Shaping a nanobody against tetrahydropyridine N-succinyltransferase

The starting design is a 113-residue nanobody that sits against a largely helical patch near the N-terminus of its target, 2,3,4,5-tetrahydropyridine-2,6-dicarboxylate N-succinyltransferase. All structures and changes in binding here come from computation, not experiment.

Target sequence: MSLQQTIENIWDNRDLLQNEDSKKAIREVISLLDSGELRVAEPTENGWQVNEWVKKAVVMYFPIQKMETIEVGPFEFHDKIPLKRNYAEKGVRVVPHAIAREGSFVASGVILMPSYVNIGAYVDSGTMVDTWATVGSCAQIGKNVHLSGGVGIGGVLEPLQAAPVIIEDDCFIGSRCIVVEGVHVEREAVLGANVVLTASTKIIDVTGDEPVEIKGRVPARSVVIPGSYTKQYPAGEYQVPCALIIGQRKESTDKKTSLNDALRENNVAV

Starting nanobody: QVQLVESGGGLVQPGRSLRLSCAASGYGSRPRYMAWYRQAPGKQRELVASIGPLGVIIYADSVKGRFTISRDNGKNTVYLQMNSLKPEDTAVYYCNVGYGLYWGQGTQVTVSS

A model of the two together, with the target as the first chain:
Amino acid sequence: MSLQQTIENIWDNRDLLQNEDSKKAIREVISLLDSGELRVAEPTENGWQVNEWVKKAVVMYFPIQKMETIEVGPFEFHDKIPLKRNYAEKGVRVVPHAIAREGSFVASGVILMPSYVNIGAYVDSGTMVDTWATVGSCAQIGKNVHLSGGVGIGGVLEPLQAAPVIIEDDCFIGSRCIVVEGVHVEREAVLGANVVLTASTKIIDVTGDEPVEIKGRVPARSVVIPGSYTKQYPAGEYQVPCALIIGQRKESTDKKTSLNDALRENNVAV
Amino acid sequence: QVQLVESGGGLVQPGRSLRLSCAASGYGSRPRYMAWYRQAPGKQRELVASIGPLGVIIYADSVKGRFTISRDNGKNTVYLQMNSLKPEDTAVYYCNVGYGLYWGQGTQVTVSS
């Protein structure tokens, strides 16, 4: 029986959680997540695939772990999930008092400013997780992404079928952006400061002759700013927040130049 | 870059033994998921044996009691001891490290009288 089949069997027969072999299988999955050998979601030829069985293991990890007190000078924590460790050998810079939980993956070359990375999250090489940014459970962050100060990337453990937030390679996510509910930001996109994306937020492409509305997805190389649209309610006319696609980054072998040009030409606050 | 080098394949008679080795390079000092898969002509690749980072070992039913997976973390090497070989064990054997992330080129095992 494979590791996946073992996890699925435990999930379907929860009395098995009391068995030490079952606990060891769940902890194997957490170890594989922690090292990046396994992911909650991964790119494939046909798009992103969510590995629900891995999320099942993460969910089952909580009841098999015991509460422990961790004392750090005047601070105290009381929790079931250990902190990620051994950053020097992992090649990760961690600025006080950044925290990542066990079962998150942070690749070599990542910088964690004071920030939070939750279990099941995957943060790929060269990414900056800036001050007070949060990478929620199971979120997938690509290579060379900038998560600016105060950015909130939402987490999801349940429902199991829910896709995590995905931020693909080379994206720039401006200060205080919120990206939650499985929103997918495709490669090289630029979100200006204070863009808020939920599964229901309208994303309106205003670059052409007619508006084009989408939800839950920011197309590759899009330049996005906060916006609003007029909506009629029984109580009157009101302005409702949305996101506006106002341009695109140019394709370039020099990604930094392409980003800087997009910010300047579109007057994007970051 | 991670590289995997398999060795120990060959032609043997039924009932004999072979030992496969897979040496990994370019991948840190921590225990990792390591596995052996095999692929017979016209068939899909199948798991033969695996050993996880915490030491959980899994065998395919067709090889239980005959095959033993082990590893030497100091040498970053995984082994497959194959005893009591049968003609149906004939396949290309592949080393896998990192739960599907890295694969060797494969080594042929042929069991034939």
């Amino acid at each position: 029986m494979s590791l996946q089949q073992t996890i699925e069997n435990i999930w379907d027969n929860r009395d098995l959680l009391q068995n030490e072999d079952s606990k060891k299988a769940i902890r194997e999955v957490i170890s594989l997540l922690d090292s990046g050998e396994l992911r909650v979601a991964e790119p494939t030829e046909n798009g992103w695939q969510v590995n629900e069985w891995v999320k099942k293991a993460v969910v089952m990890y909580f009841p098999i772990q015991k509460m422990e007190t961790i004392e750090v000078g005047p601070f105290e924590f009381h929790d079931k999930i250990p902190l990620k460790r051994n950053y020097a050998e992992k090649g990760v810079r961690v600025v006080p008092h950044a925290i990542a939980r066990e079962g998150s993956f942070v690749a070599s070359g990542v910088i964690l400013m004071p920030s939070y990375v939750n279990i099941g999250a995957y943060v790929d090489s060269g990414t900056m997780v800036d001050t007070w940014a949060t990478v929620g459970s199971c979120a997938q962050i690509g290579k060379n992404v900038h998560l600016s100060g105060g950015v909130g990337i939402g987490g999801v453990l349940e429902p199991l079928q829910a896709a995590p937030v995905i931020i693909e390679d080379d994206c720039f996510i401006g200060s205080r952006c919120i990206v939650v509910e499985g929103v997918h930001v495709e490669r090289e996109a630029v979100l200006g400061a204070n863009v808020v994306l939920t599964a229901s937020t309208k994303i309106i492409d205003v670059t052409g002759d007619e508006p084009v509305e989408i939800k839950g997805r920011v197309p590759a190389r899009s330049v996005v700013i906060p916006g609003s649209y007029t909506k009629q309610y029984p109580a009157g006319e009101y302005q409702v927040p949305c996101a506006l696609i106002i341009g695109q980054r140019k394709e370039s072998t020099d990604k930094k130049t392409s980003l800087n040009d997009a910010l300047r030409e579109n007057n994007v606050a970051v | 870059q991670v590289q995997l080098v398999e060795s120990g394949g060959g032609l043997v008679q039924p009932g004999r033994s072979l030992r496969l080795s897979c040496a990994a390079s370019g991948y840190g000092s921590r225990p990792r998921y390591m596995a052996w898969y095999r692929q017979a002509p016209g068939k899909q690749r199948e798991l033969v044996a695996s050993i996880g980072p915490l030491g959980v070992i899994i065998y395919a039913d067709s090889v239980k009691g005959r095959f033993t997976i082990s590893r030497d973390n100091g040498k970053n090497t995984v082994y497959l001891q194959m005893n009591s070989l049968k003609p149906e064990d004939t396949a290309v054997y592949y080393c896998n490290v990192g739960y599907g992330l890295y694969w060797g080129q494969g080594t042929q095992v042929t069991v034939s009288s």

Numbering runs sequentially along each chain, not by an antibody scheme. In CDR1, Arg32 forms a salt bridge with target Glu37, and Tyr33 rests on target Leu32. CDR2 lies along the target from Lys24 to Leu32 and reaches its first three residues. In CDR3, Tyr99 meets a hydrophobic cluster. Each design adds swaps to the incumbent, the best design so far.

1. Q: What does G55W/G98R/L101Q do? Binder Gly55 grazes target Lys24 and Glu28, while Gly98 grazes target Glu37 and Leu101 packs against it.

A: Predicted binding is sharply reduced, and no reliable pose emerges. Glycine fits spaces and backbone turns that other residues cannot, so two bulky replacements may crowd the interface or distort the loops.

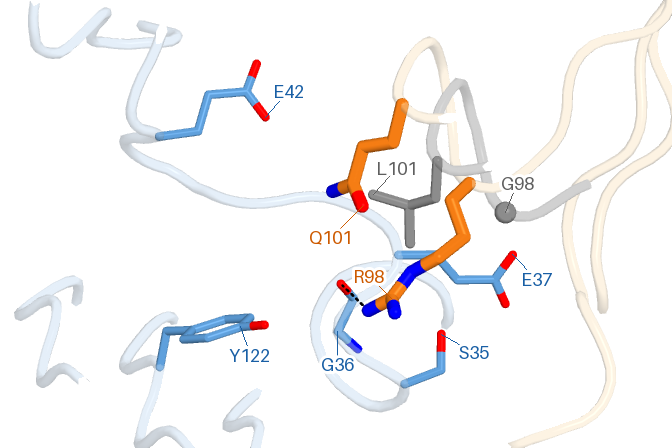
G98R and L101Q near target Gly36 and Glu37, with old side chains gray, new ones orange and target residues blue. Here and below, any dashes link polar atoms that lie close in one sampled model; the text goes by what most predictions agree on, which may be fewer bonds.

2. Q: How does L54D/I58N/L101I fare? Binder Leu54 packs on target Arg27 and Glu28, with backbone hydrogen bonds to Lys24 and Glu28. Ile58 covers target Met1, Ser2 and Leu3, and Leu101 touches Glu37.

A: This is expected to be a much weaker binder, with no dependable placement. Two hydrophobic contacts turn polar, and aspartate might also repel target Glu28, though no single swap can be blamed.

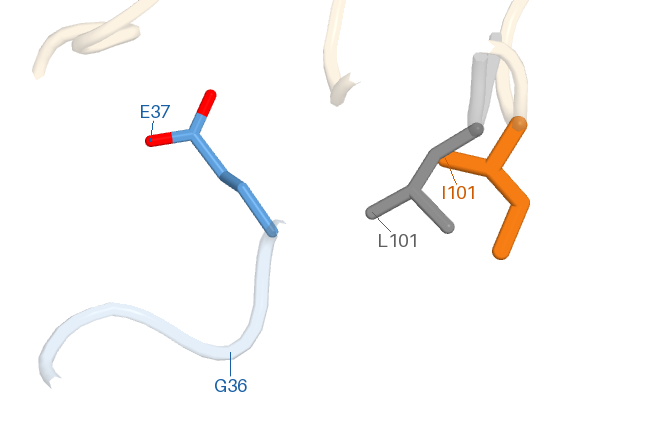
L101I overlaid on the incumbent's pose, beside target Gly36 and Glu37.

3. Q: What about Y33H/I58V/L101E? Binder Tyr33 rests on target Leu32 and hydrogen-bonds through its backbone to Glu37. Ile58 covers the target's first three residues, and Leu101 meets Glu37.

A: Predicted binding is reduced. His33 keeps both contacts, but Val58 reaches only target Ser2, and Glu101 finds no steady partner. Binder Tyr99 gains target Glu37 but loses Trp53, and binder Pro53 loses target Ser31. Thinner packing and an acid placed near Glu37 are plausible costs.

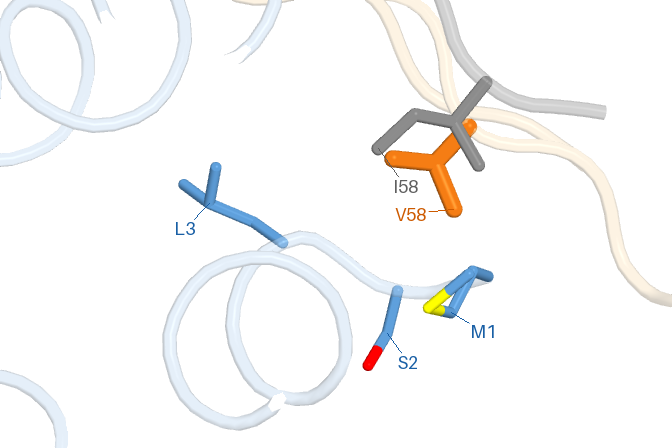
I58V beside target Met1, Ser2 and Leu3.

4. Q: What follows from L54Y/V56T/Y99I? Binder Leu54 lies on target Arg27 and Glu28, Val56 on Lys24 and Glu28, and Tyr99 on Leu3, Leu32, Leu38 and Trp53.

A: The model expects a far weaker binder. Tyr54 adds packing on target Lys24 and Ser31, and Thr56 trades its packing for a hydrogen bond to Glu28. Ile99 loses target Leu3 but gains a backbone hydrogen bond with Glu37. Isoleucine may fill the hydrophobic cluster less well than a ring, but the contacts hardly explain so large a drop.

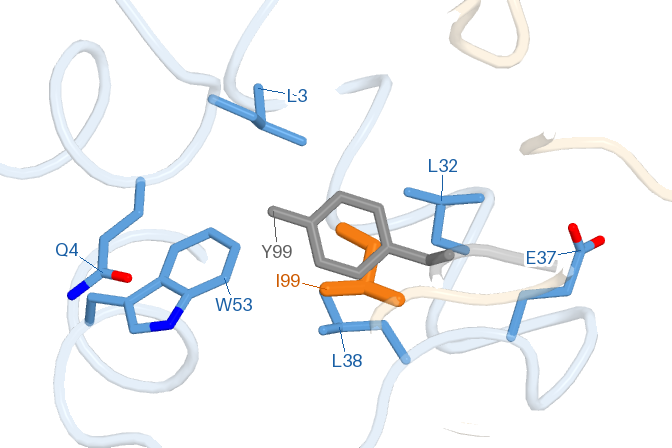
Y99I among target Leu3, Leu32, Leu38 and Trp53.

5. Q: Where does R30E/L54Y/L101Y lead? Binder Arg30 sits near the like charge of target Lys90, Leu54 lies on Arg27 and Glu28, and Leu101 on Glu37.

A: Predicted binding is greatly reduced, even though Glu30 forms a salt bridge with target Lys90. Tyr54 packs on target Lys24 but loses the backbone hydrogen bond to it. Tyr101 makes no lasting contact, while binder Tyr99 picks up Glu37. An exposed salt bridge often earns little, and tyrosine, present at 54 in two weaker designs, may suit that site poorly.

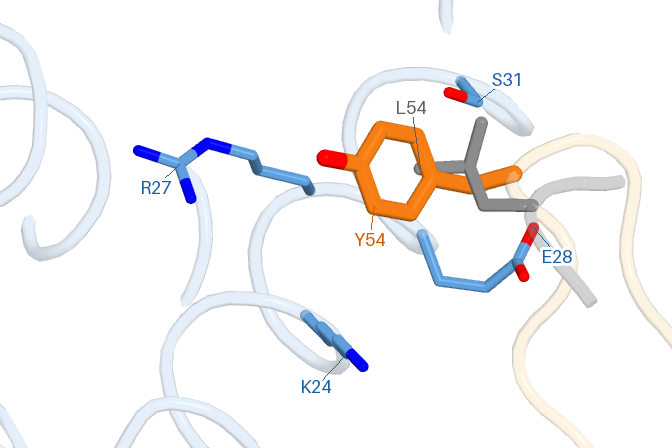
L54Y against target Lys24, Arg27, Glu28 and Ser31.

6. Q: What happens with G52N/L54M/Y99T? Binder Gly52 brushes target Glu28, Leu54 lies on Arg27 and Glu28, and Tyr99 occupies the cluster around Leu38 and Trp53.

A: A much weaker binder is predicted, and its position is uncertain. Small, polar threonine probably covers the cluster poorly, and asparagine may lack room at 52.

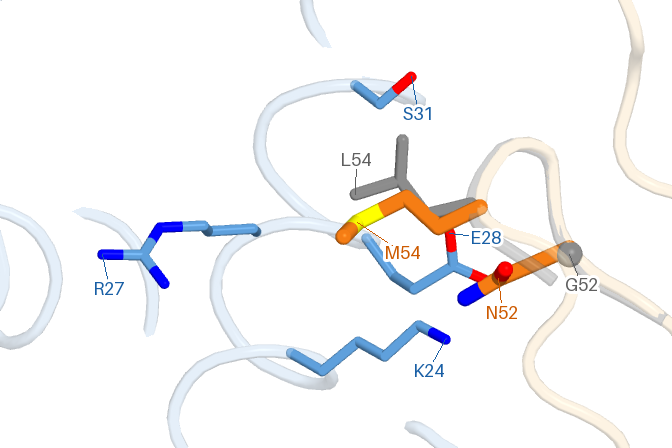
L54M and G52N overlaid on the incumbent's pose, near target Lys24, Arg27, Glu28 and Ser31.

7. Q: How does P31F/V56T/I58Y fare? Binder Pro31 has no steady partner, Val56 packs on target Lys24 and Glu28, and Ile58 covers Met1 through Leu3.

A: Predicted binding is improved, and design 7 becomes the incumbent. Phe31 packs on target Glu37, Tyr58 lies on Met1 and Ser2, and binder Leu54 gains packing on Lys24. Thr56 hydrogen-bonds to target Glu28 through both side chain and backbone. Threonine keeps valine's shape while offering the carboxylate a hydroxyl, which likely helps. Yet V56T also appears in design 4, so it guarantees nothing alone.

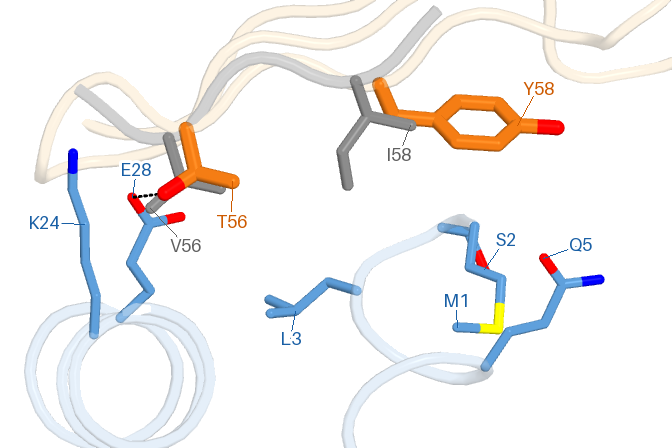
I58Y and V56T with target Met1, Ser2, Leu3, Lys24 and Glu28.

8. Q: What does R32N/Y33P/P53T do? Binder Arg32 now hydrogen-bonds to target Ser31, pairs with Asp34, packs on Ser35 and lies near Lys90. The backbones of Arg32 and Tyr33 bond to target Glu37, and binder Pro53 packs on Glu28, Ser31 and Leu32.

A: Predicted binding is heavily reduced, with no trustworthy pose. Proline has no backbone NH to donate, so it may break the link to Glu37. Losing the rigid ring at 53 could also loosen CDR2.

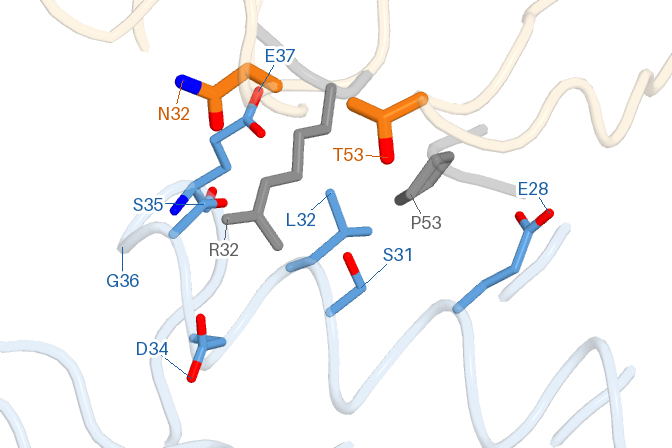
R32N and P53T overlaid on the incumbent's pose, near target Glu28, Ser31, Leu32, Asp34 and Glu37.

9. Q: What about G28I/R32K/Y33F? Binder Gly28 makes no steady contact, Arg32 engages target Ser31, Asp34, Ser35 and Glu37, and the backbone of Tyr33 bonds to Glu37.

A: This is expected to be a stronger binder, and it takes over as incumbent. Ile28 makes no steady contact either, and Lys32 keeps only the backbone bond to target Glu37. Phe33 keeps its own and packs on Leu32. Binder Arg30 now bonds to the backbone of target Ser35 and packs on Phe105. In CDR2, Thr56 gains packing on Glu28 as Pro53 loses it, and Leu54 loses its packing on Lys24. The new CDR1 contacts may outweigh the arginine network given up.

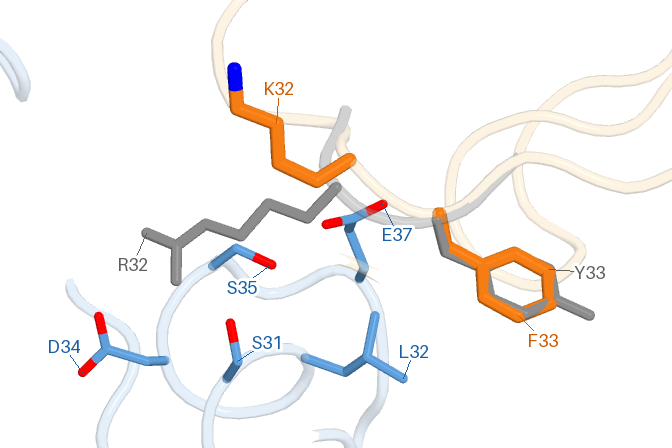
R32K and Y33F beside target Ser31, Leu32, Asp34, Ser35 and Glu37.

10. Q: What follows from R30K/L54F/Y59W? Binder Arg30 holds target Ser35 and Phe105, Leu54 lies on Arg27 and Glu28, and Tyr59 shares a backbone hydrogen bond with Met1.

A: Predicted binding is greatly reduced, and the pose is unresolved. Lysine keeps the charge but lacks arginine's flat end, which may matter against Phe105. A ring at 54 is again a suspect.

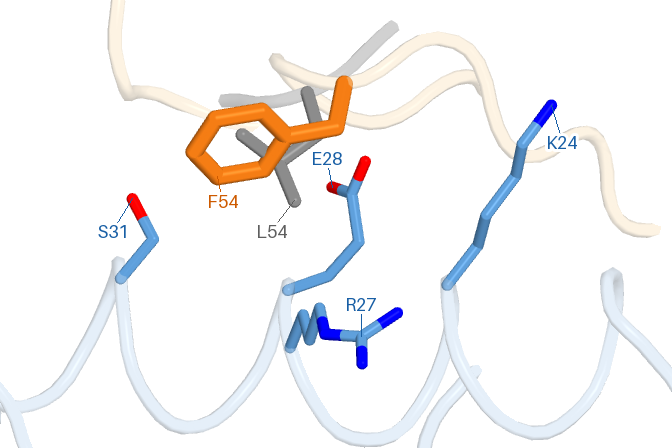
L54F near target Lys24, Arg27, Glu28 and Ser31.

11. Q: What happens with F33H/Y58P/Y59R? Binder Phe33 rests on target Leu32 and bonds to Glu37. Tyr58 now covers target Met1, Ser2, Leu3 and Thr6, hydrogen-bonding to the last, and Tyr59 pairs with the backbone of Met1.

A: The prediction is a far weaker binder with no settled position. Proline removes a broad ring and could distort the strand that pairs with Met1. Histidine, also in design 3, may be too polar for Leu32.

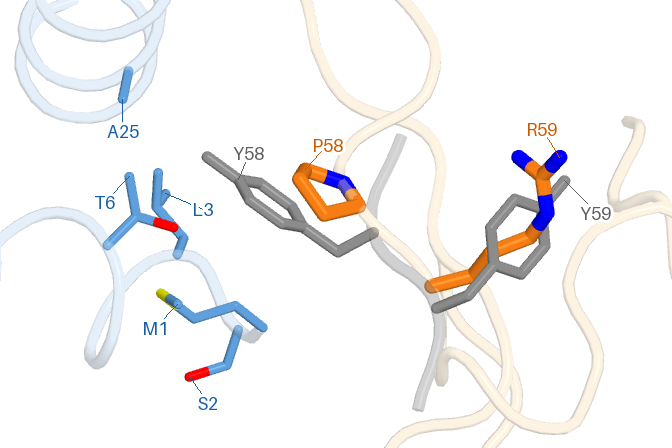
Y58P and Y59R beside target Met1, Ser2, Leu3 and Thr6.

12. Q: Where does L54F/Y58E/Y99I lead? Binder Leu54 lies on target Arg27 and Glu28, Tyr58 on the N-terminus, and Tyr99 on Leu32, Leu38 and Trp53.

A: Predicted binding is steeply reduced, and no convincing complex forms. Three packing positions change at once, and glutamate seems a poor cover for target Met1 and Leu3.

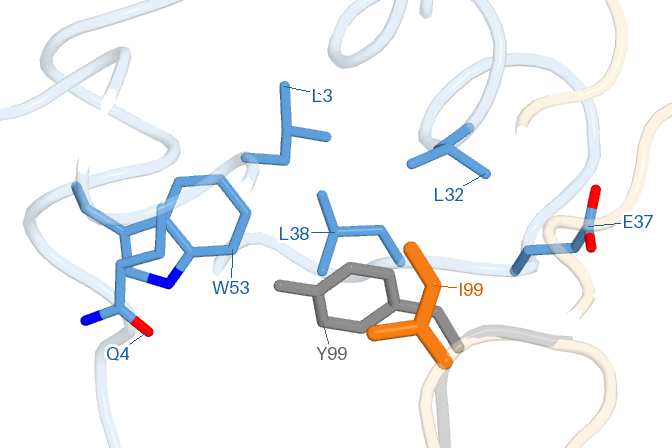
Y99I overlaid on the incumbent's pose, among target Leu3, Leu32, Leu38 and Trp53.

13. Q: What does R30K/P53L/G98E do? Binder Arg30 touches target Ser35 and Phe105, Pro53 packs on Ser31 and Leu32, and Gly98 skims Glu37.

A: A much weaker binder is expected, again without a reliable pose. Glutamate could repel target Glu37, but arginine at 98 also accompanies a large drop, so lack of room fits both cases better. Leucine may likewise crowd position 53.

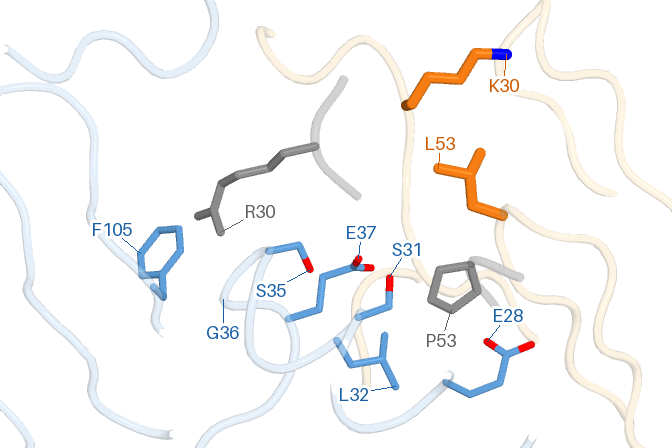
R30K and P53L overlaid on the incumbent's pose, near target Ser31, Leu32, Ser35 and Phe105.

14. Q: How does M34R/G100K/L101I fare? Binder Met34 and Gly100 have no steady partners, and Leu101 now only brushes target Gly36 and Glu37.

A: Predicted binding is improved, making this the incumbent. Ile101 packs on target Glu37, while Arg34 and Lys100 make no steady contact. Binder Leu54 gains target Ser31, but Tyr58 loses its hydrogen bond to Thr6 and Tyr99 loses Leu32. Added positive charge might suit the nearby acidic residues, though the contacts leave the gain largely unexplained. L101I also occurs in design 2, so it cannot ensure a gain.

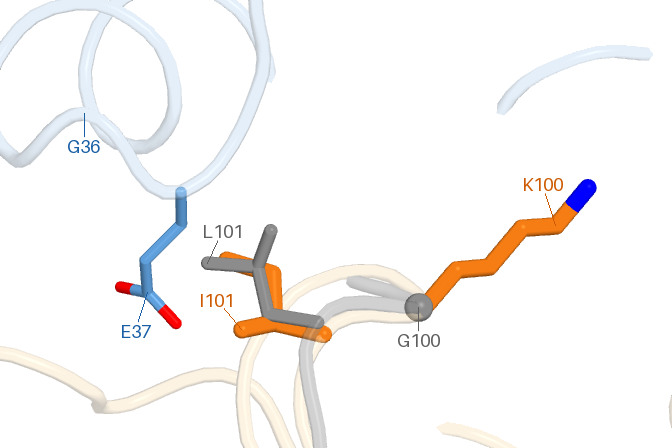
L101I and G100K near target Gly36 and Glu37.

Design 14 is the best overall, carrying the swaps of designs 7, 9 and 14. It is predicted to bind far better than the start, with a confidently modelled interface.

Final nanobody: QVQLVESGGGLVQPGRSLRLSCAASGYISRFKFRAWYRQAPGKQRELVASIGPLGTIYYADSVKGRFTISRDNGKNTVYLQMNSLKPEDTAVYYCNVGYKIYWGQGTQVTVSS

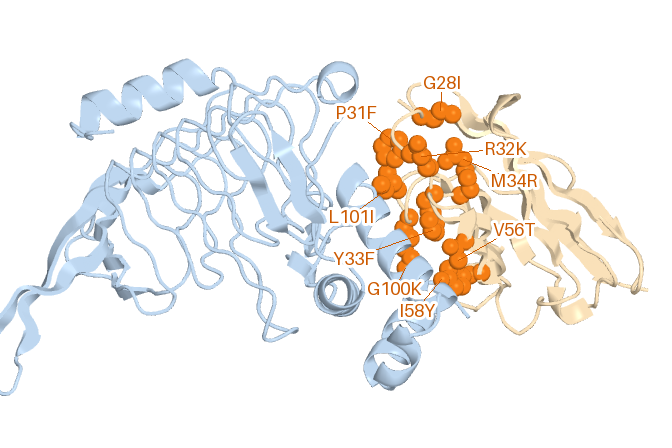
The final complex, with the target pale blue, the binder pale orange and side chains that differ from the start as orange spheres.

So what does this target want? Since every design changes three residues, the preferences are inferences. In CDR1, the predictions favor arginine at 30 against target Ser35 and Phe105, phenylalanines at 31 and 33 against Glu37 and Leu32, and backbone hydrogen bonds from 32 and 33 to Glu37. In CDR2, they favor compact Pro53 and Leu54 on the target helix, a threonine hydroxyl at 56 for Glu28, and tyrosine at 58 over the N-terminus, with the backbone of 59 paired to Met1. In CDR3, they favor tyrosine at 99 on target Leu38 and Trp53, and an aliphatic residue at 101 beside Glu37.

The predictions argue against replacing binder Leu54, shrinking Tyr99, enlarging the glycines at 52, 55 and 98, putting proline at 33 or 58, or placing small or acidic side chains at 58.